An exposed isoleucine, with a tyrosine on either side of it, sat at the centre of a site on the LytTr DNA-binding domain-containing protein from Spirosoma. A 122-residue nanobody was edited against this site, with each candidate compared to the best design so far, the incumbent. All structures and binding outcomes here were computed predictions, not measurements.

Target sequence: MITQAEEGAQLLIPAYRHIQDTQLITRLEGRGNYTAVFLKDKTYPLIVSRTLKFFEDQLTDFIRINKSTMINPRYINKVIKVDAKTVSLLLSDGVLKLTSRRRVADTLARLAN

Starting nanobody: QVQLQESGGGLVQAGGSLRLSCAASGNIPSNYIMGWYRQAPGKEREFVAGILRDGFTFYADSVKGRFTISRDNAKNTVYLQMNSLKPEDTAVYYCAVTSIGDPDETERVDYWGQGTQVTVSS

Modelled complex:
Amino acid sequence: MITQAEEGAQLLIPAYRHIQDTQLITRLEGRGNYTAVFLKDKTYPLIVSRTLKFFEDQLTDFIRINKSTMINPRYINKVIKVDAKTVSLLLSDGVLKLTSRRRVADTLARLAN
Amino acid sequence: QVQLQESGGGLVQAGGSLRLSCAASGNIPSNYIMGWYRQAPGKEREFVAGILRDGFTFYADSVKGRFTISRDNAKNTVYLQMNSLKPEDTAVYYCAVTSIGDPDETERVDYWGQGTQVTVSS
């Protein structure tokens, strides 16, 4: 019996079978009852009728940096630290995302590994 | 039943601008995407821009930074502001309404408009 692992494993979302390797996900943007799932080398997101929380519970190696954004740390090109509570992440696709003030410490701790 | 009527197409010089409108009649469920697709001669219909009821927008890479999609929920109308137009933007532009999902799955689009021609001359 093959047990599906979460790291690099298929994410089981019935409507979106082409998400076969979660490491292809660069970031997720929550918008209430749905999540925009951005994939490596794809120009626009998949829109999934699941909350960001659904993904946060399954994608434990991803970092939730604010209320609406989870980041795959593999795609962070640069950490821009203006001060102790102002941290932005520049992603490999050129997108800049601000870490919420209350999540800065956890985000930096997770990135130090 | 939803009916979609596009307007605003035409001929424009490269570097110019056009604004497309799509008026929808009928009930559009709140979980649906309104958007724009385009089809150039000899090519498959391709996604251009989408917008959700709450204002969340997303774009094909080829138009990002030049095109802006917006919507007026009270008028049931979606707009596409096209700036810095290039000859490769020449196509028939279609308004579309589809359930949340993969924008590339055009076979799952629930409603198409009739299309409006945009021609960008060099």

Numbering runs sequentially along each chain and follows no antibody scheme. At the start, that central residue, the target's Ile47, was surrounded by the binder's Ile33, Leu52, Phe58 and Ile100. The target's Tyr34 met the CDR2 and CDR3 loops, while its Tyr44 lay against CDR3 and the framework.

## Candidate 1: Leu52→Ile

The binder's Leu52, in CDR2, rested against the target's Tyr34 and Ile47. With Leu52→Ile, predicted binding went down relative to the starting design. The candidate could not be placed reliably on the target. Branching closer to the backbone may have fitted poorly in this version of the binder, but there were no contacts to confirm that.

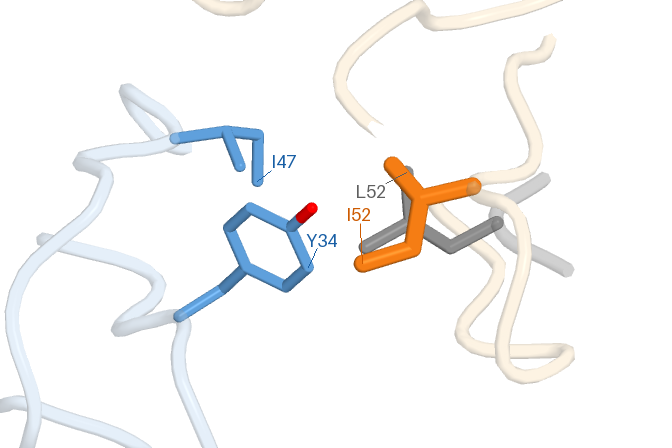
Leu52→Ile, with the old side chain in gray, the new one in orange and the target's Tyr34 and Ile47 in blue. Dashes in these pictures mark polar contacts in a single prediction; the text goes by what most predictions agree on, which may be fewer bonds.

## Candidate 2: Asp54→Tyr

Asp54, also in CDR2, formed a salt bridge with the target's Arg31 and both hydrogen-bonded to and leaned on its Tyr34. The Asp54→Tyr candidate's modelled grip was looser than the incumbent's. No dependable pose emerged, though a bulky, neutral ring would presumably be a poor substitute for a carboxylate beside arginine.

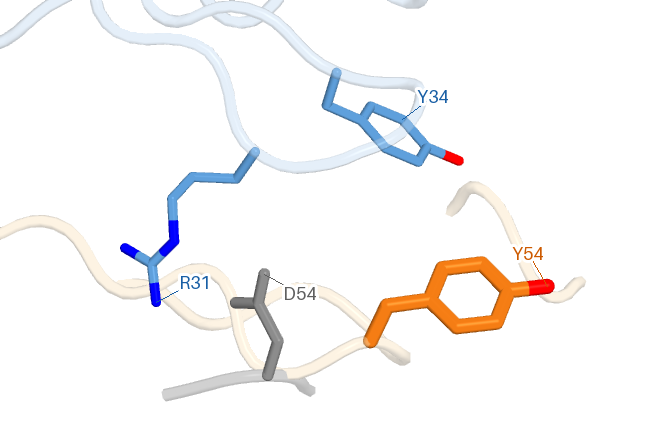
Asp54→Tyr beside the target's Arg31 and Tyr34.

## Candidate 3: Ile100→Phe

In CDR3, Ile100 touched the target's Tyr34, Ile47 and Val48. The prediction for Ile100→Phe was a large rise in binding, and this candidate became the incumbent.

The phenylalanine kept Tyr34 and Ile47 but let go of Val48. Elsewhere, the binder's Phe58 reached the target's Tyr44, and binder residues Tyr59 and Asp61 gained backbone hydrogen bonds to the target's Thr43. A broad, nonpolar ring probably suited the patch and helped the whole nanobody settle.

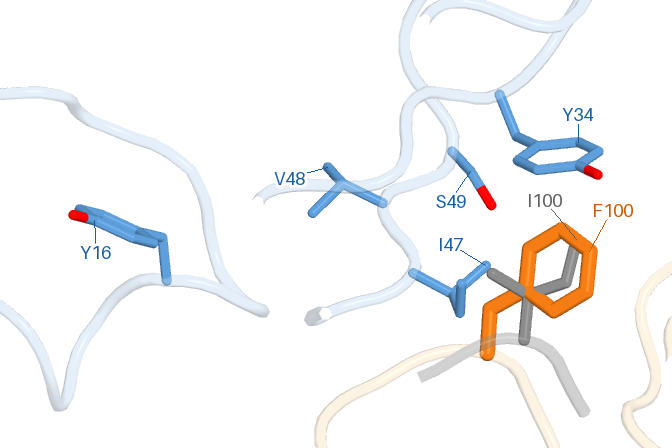
Ile100→Phe among the target's Tyr16, Tyr34, Ile47, Val48 and Ser49.

## Candidate 4: Arg108→Leu

Arg108, further along CDR3, had no lasting contact with the target. Adding Arg108→Leu was predicted to make binding far weaker. The candidate had no convincing bound arrangement, and the contacts did not explain the loss.

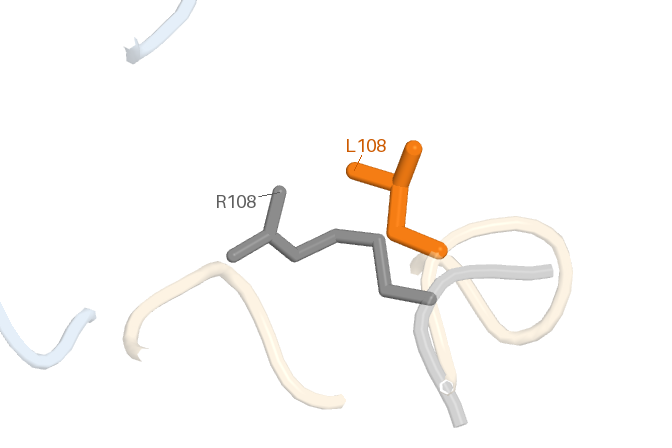
Arg108→Leu, with no target residue near enough to be drawn.

## Candidate 5: Phe100→His

The binder's new Phe100 lay against the target's Tyr34 and Ile47. After Phe100→His, computed affinity was far lower than the incumbent's. Histidine only grazed the target's Tyr16. The binder's Asp54 also stopped packing against Tyr34, and its Tyr59 lost the bond to the target's Thr43. A smaller, more polar ring apparently could not cover this hydrophobic surface.

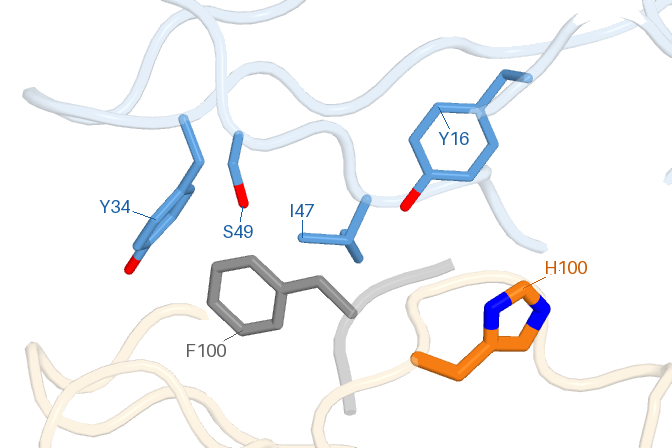
Phe100→His with the target's Tyr16, Tyr34, Ile47 and Ser49.

## Candidate 6: Phe100→Ser

Phe100→Ser replaced the same ring on the target's Tyr34 and Ile47 with a small hydroxyl side chain. Binding was predicted to be severely compromised, so Phe100 stayed.

Serine hydrogen-bonded to the target's Tyr16, and the surroundings rearranged. The binder's Asn31 picked up Tyr34, its Leu52 moved from Tyr34 to the target's Arg31, and its Asp54 lost hold of Tyr34. The new contacts seemingly could not repay the missing nonpolar bulk.

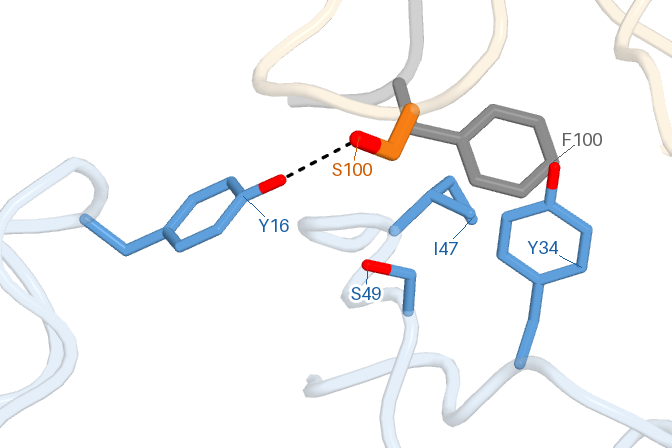
Phe100→Ser with the target's Tyr16, Tyr34, Ile47 and Ser49.

## Candidate 7: Thr98→Ser + Asp104→Gly

In CDR3, Thr98 made no persistent target contact, whereas Asp104 had a salt bridge to the target's Lys42 and both a hydrogen bond and packing with its Tyr44. With Thr98→Ser + Asp104→Gly, predicted binding went up, and both edits joined Phe100 in the incumbent.

Ser98 stayed clear of the target, Gly104 merely brushed Tyr44, and the binder's Ala60 lost its contact with that tyrosine. These losses did not explain a gain. Glycine may have relaxed the loop, but neither edit was tried alone, so neither could take the credit.

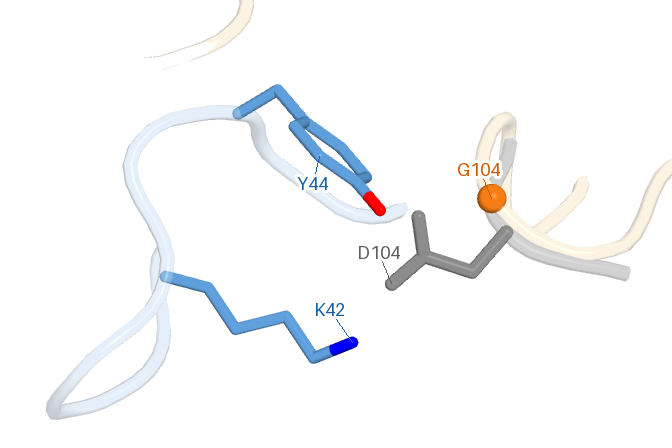
Asp104→Gly near the target's Lys42 and Tyr44.

## Candidate 8: Asp54→Glu

Asp54→Glu lengthened the binder's acid that engaged the target's Arg31 and Tyr34. The modelled grip was looser than before. Glutamate retained the salt bridge, hydrogen bond and packing, so the contacts alone gave no reason. Its extra methylene may have added strain or flexibility without buying anything new.

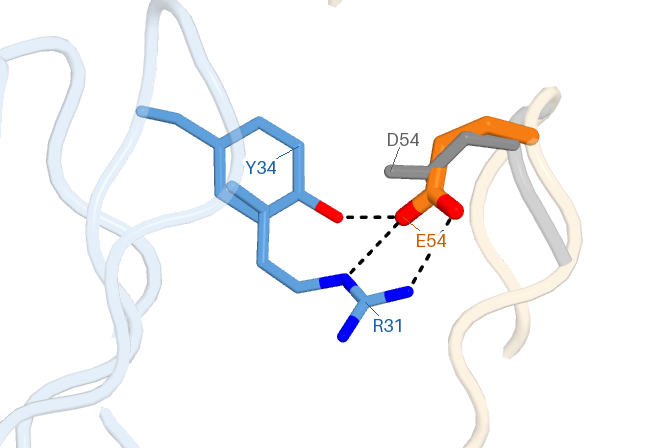
Asp54→Glu next to the target's Arg31 and Tyr34.

## Candidate 9: Phe58→Ile

Phe58, in CDR2, spanned the target's Tyr44, Pro45 and Ile47. The computed call for Phe58→Ile was roughly flat binding, and the incumbent stood.

Isoleucine held only Pro45. The binder's Leu52 also lost Ile47, and the backbone bonds to the target's Thr43 disappeared. In exchange, the binder's Phe56 met the target's Tyr34, and Gly104 in CDR3 made a backbone hydrogen bond to Tyr44. Gains and losses plausibly cancelled.

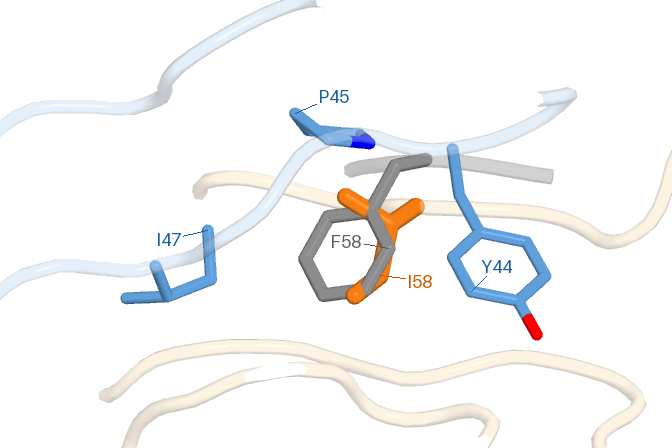
Phe58→Ile alongside the target's Tyr44, Pro45 and Ile47.

## Candidate 10: Pro103→Glu

The binder's Pro103 sat against the target's Tyr44. The Pro103→Glu candidate's predicted affinity was much lower than the incumbent's, and no trustworthy pose was found. Proline stiffens loops and sits well on aromatic rings, so a flexible, charged replacement probably gave up both advantages.

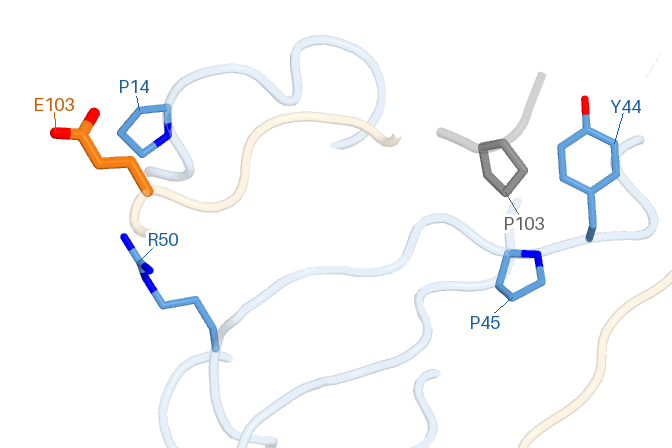
Pro103→Glu, laid onto the earlier design's pose, with the target's Pro14, Tyr44, Pro45 and Arg50.

## Candidate 11: Asn31→Trp

The binder's Asn31, in CDR1, had no stable partner on the target. Adding Asn31→Trp was expected to weaken binding. Tryptophan found no partner either, leaving the decline unexplained by contacts.

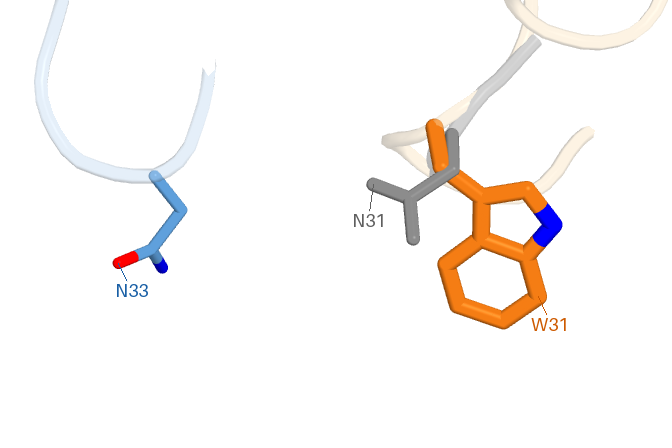
Asn31→Trp near the target's Asn33.

## Candidate 12: Asp54→Ser

Asp54→Ser removed the charge from the binder residue that linked the target's Arg31 and Tyr34. In the prediction, binding was badly impaired. Serine kept a hydrogen bond to Tyr34 but neither the packing nor the salt bridge, and the binder's Leu52 slipped off the target's Ile47. This suggested that the charge pairing mattered and a hydrogen bond alone was insufficient.

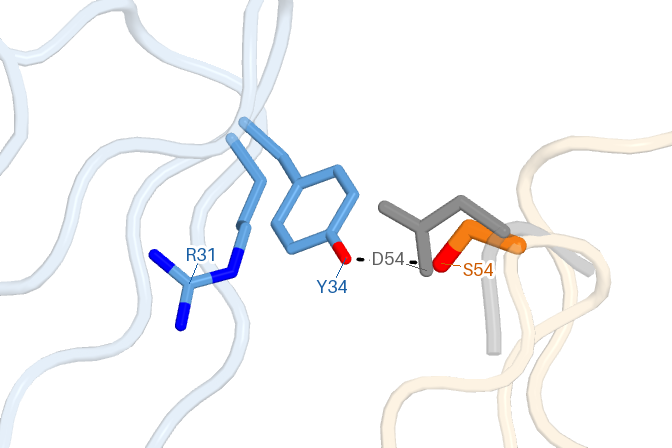
Asp54→Ser facing the target's Arg31 and Tyr34.

## Candidate 13: Phe58→Tyr

Phe58→Tyr added a hydroxyl to the binder's ring lying across the target's Tyr44, Pro45 and Ile47. Predicted binding fell sharply against the incumbent, and the candidate's placement was uncertain. Since the smaller isoleucine had been tolerated, this spot may have lacked either room or a bonding partner for the hydroxyl.

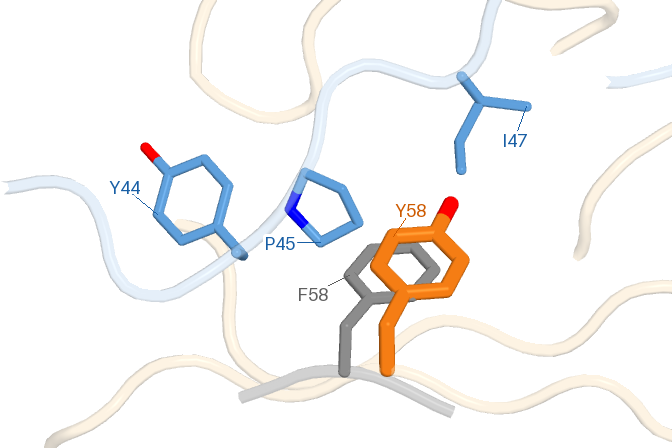
Phe58→Tyr with the target's Tyr44, Pro45 and Ile47.

## Candidate 14: Leu52→Ile

Leu52 still touched the target's Tyr34 and Ile47 when Leu52→Ile came up again, now in a binder carrying Ser98, Phe100 and Gly104. The modelled grip was tighter than before, making this the new incumbent.

Isoleucine kept both partners, and the binder's Glu105 gained contact with the target's Arg17. The same edit had hurt the starting design, so its value apparently depended on the CDR3 edits made since. One possible link was that binder positions 52 and 100 shared a target patch.

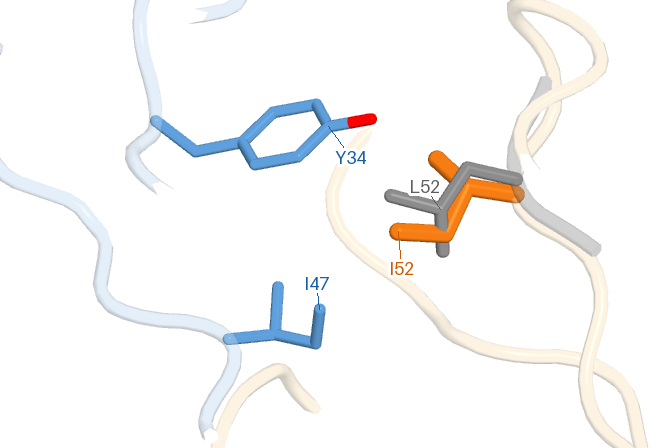
Leu52→Ile against the target's Tyr34 and Ile47.

## Candidate 15: Arg108→Ile

The binder's Arg108 still had no regular contact with the target. For Arg108→Ile, the prediction was essentially unchanged binding, and the edit was not kept. Isoleucine did not engage the target either. This argued against lost charge as the sole cause of the earlier leucine result, although the surrounding binder had changed too.

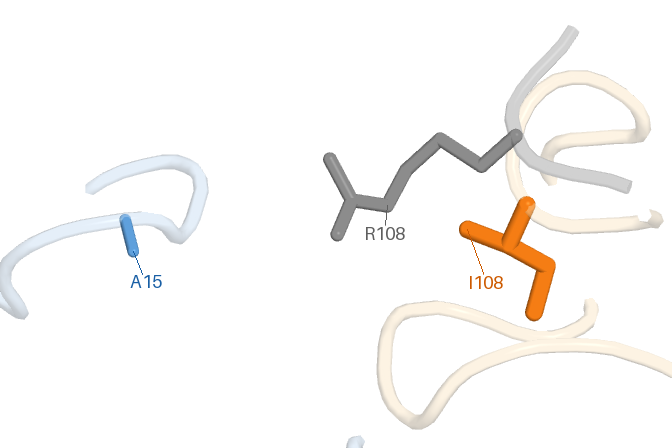
Arg108→Ile near the target's Ala15.

## Candidate 16: Asp54→Ser

Asp54→Ser was repeated on the Ile52 incumbent, where the aspartate still held the target's Arg31 and Tyr34. Computed affinity came out far lower. Serine again kept only the hydrogen bond to Tyr34, and the binder's Tyr59 lost its backbone bond to the target's Thr43. The missing salt bridge was a likely cause in both backgrounds.

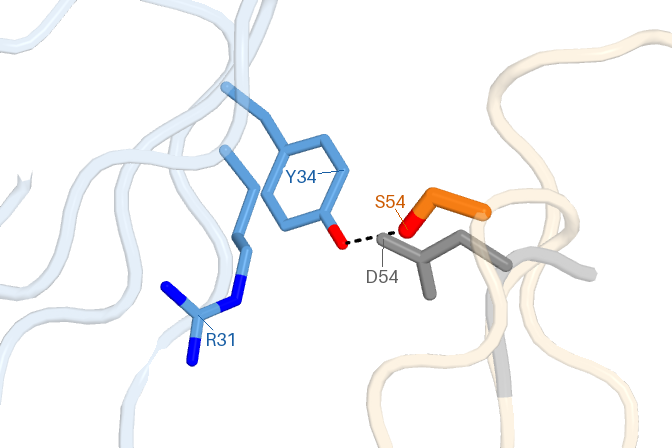
Asp54→Ser beside the target's Arg31 and Tyr34.

## The final design and what the target wants

The best design was candidate 14, carrying Leu52→Ile + Thr98→Ser + Ile100→Phe + Asp104→Gly. It was predicted to bind far better than the start, with a confidently modelled interface.

Final nanobody: QVQLQESGGGLVQAGGSLRLSCAASGNIPSNYIMGWYRQAPGKEREFVAGIIRDGFTFYADSVKGRFTISRDNAKNTVYLQMNSLKPEDTAVYYCAVSSFGDPGETERVDYWGQGTQVTVSS

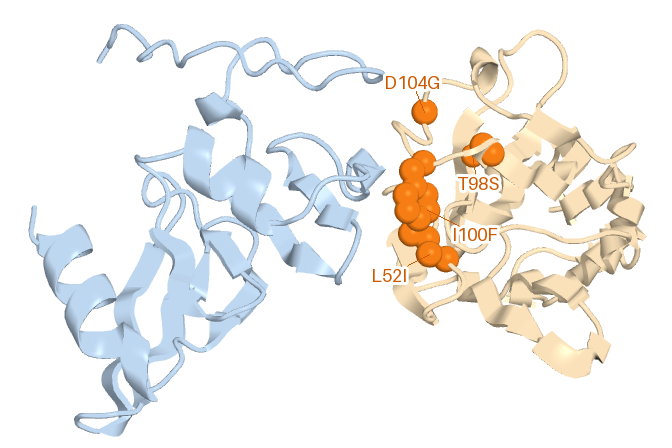
The whole final complex, with the target in pale blue, the binder in pale orange and side chains that differ from the start as orange spheres.

The predictions favored nonpolar cover over the target's Ile47 and Tyr34. That meant phenylalanine at binder position 100 and, once the CDR3 edits were present, isoleucine at 52. The binder's Ile33 and Phe56 added packing on Ile47, and its Gly101 bonded to that residue's backbone, though none of these was varied. Around the target's Tyr44 and Pro45, the predictions favored proline at binder position 103 and a nonpolar side chain at 58, either phenylalanine or isoleucine.

At the edges, acids met the target's positive charges. Aspartate at binder position 54, paired with the target's Arg31, outperformed every replacement tried. Untested salt bridges also joined the binder's Asp102 to the target's Lys42, and the binder's Glu105 and Glu107 to the target's Arg17.

On the binder, the predictions disfavored smaller polar residues at 100, a neutral or longer side chain at 54, tyrosine at 58 and glutamate at 103. Tryptophan at 31 and leucine at 108 also fared poorly, even though the residues they replaced had no steady hold on the target.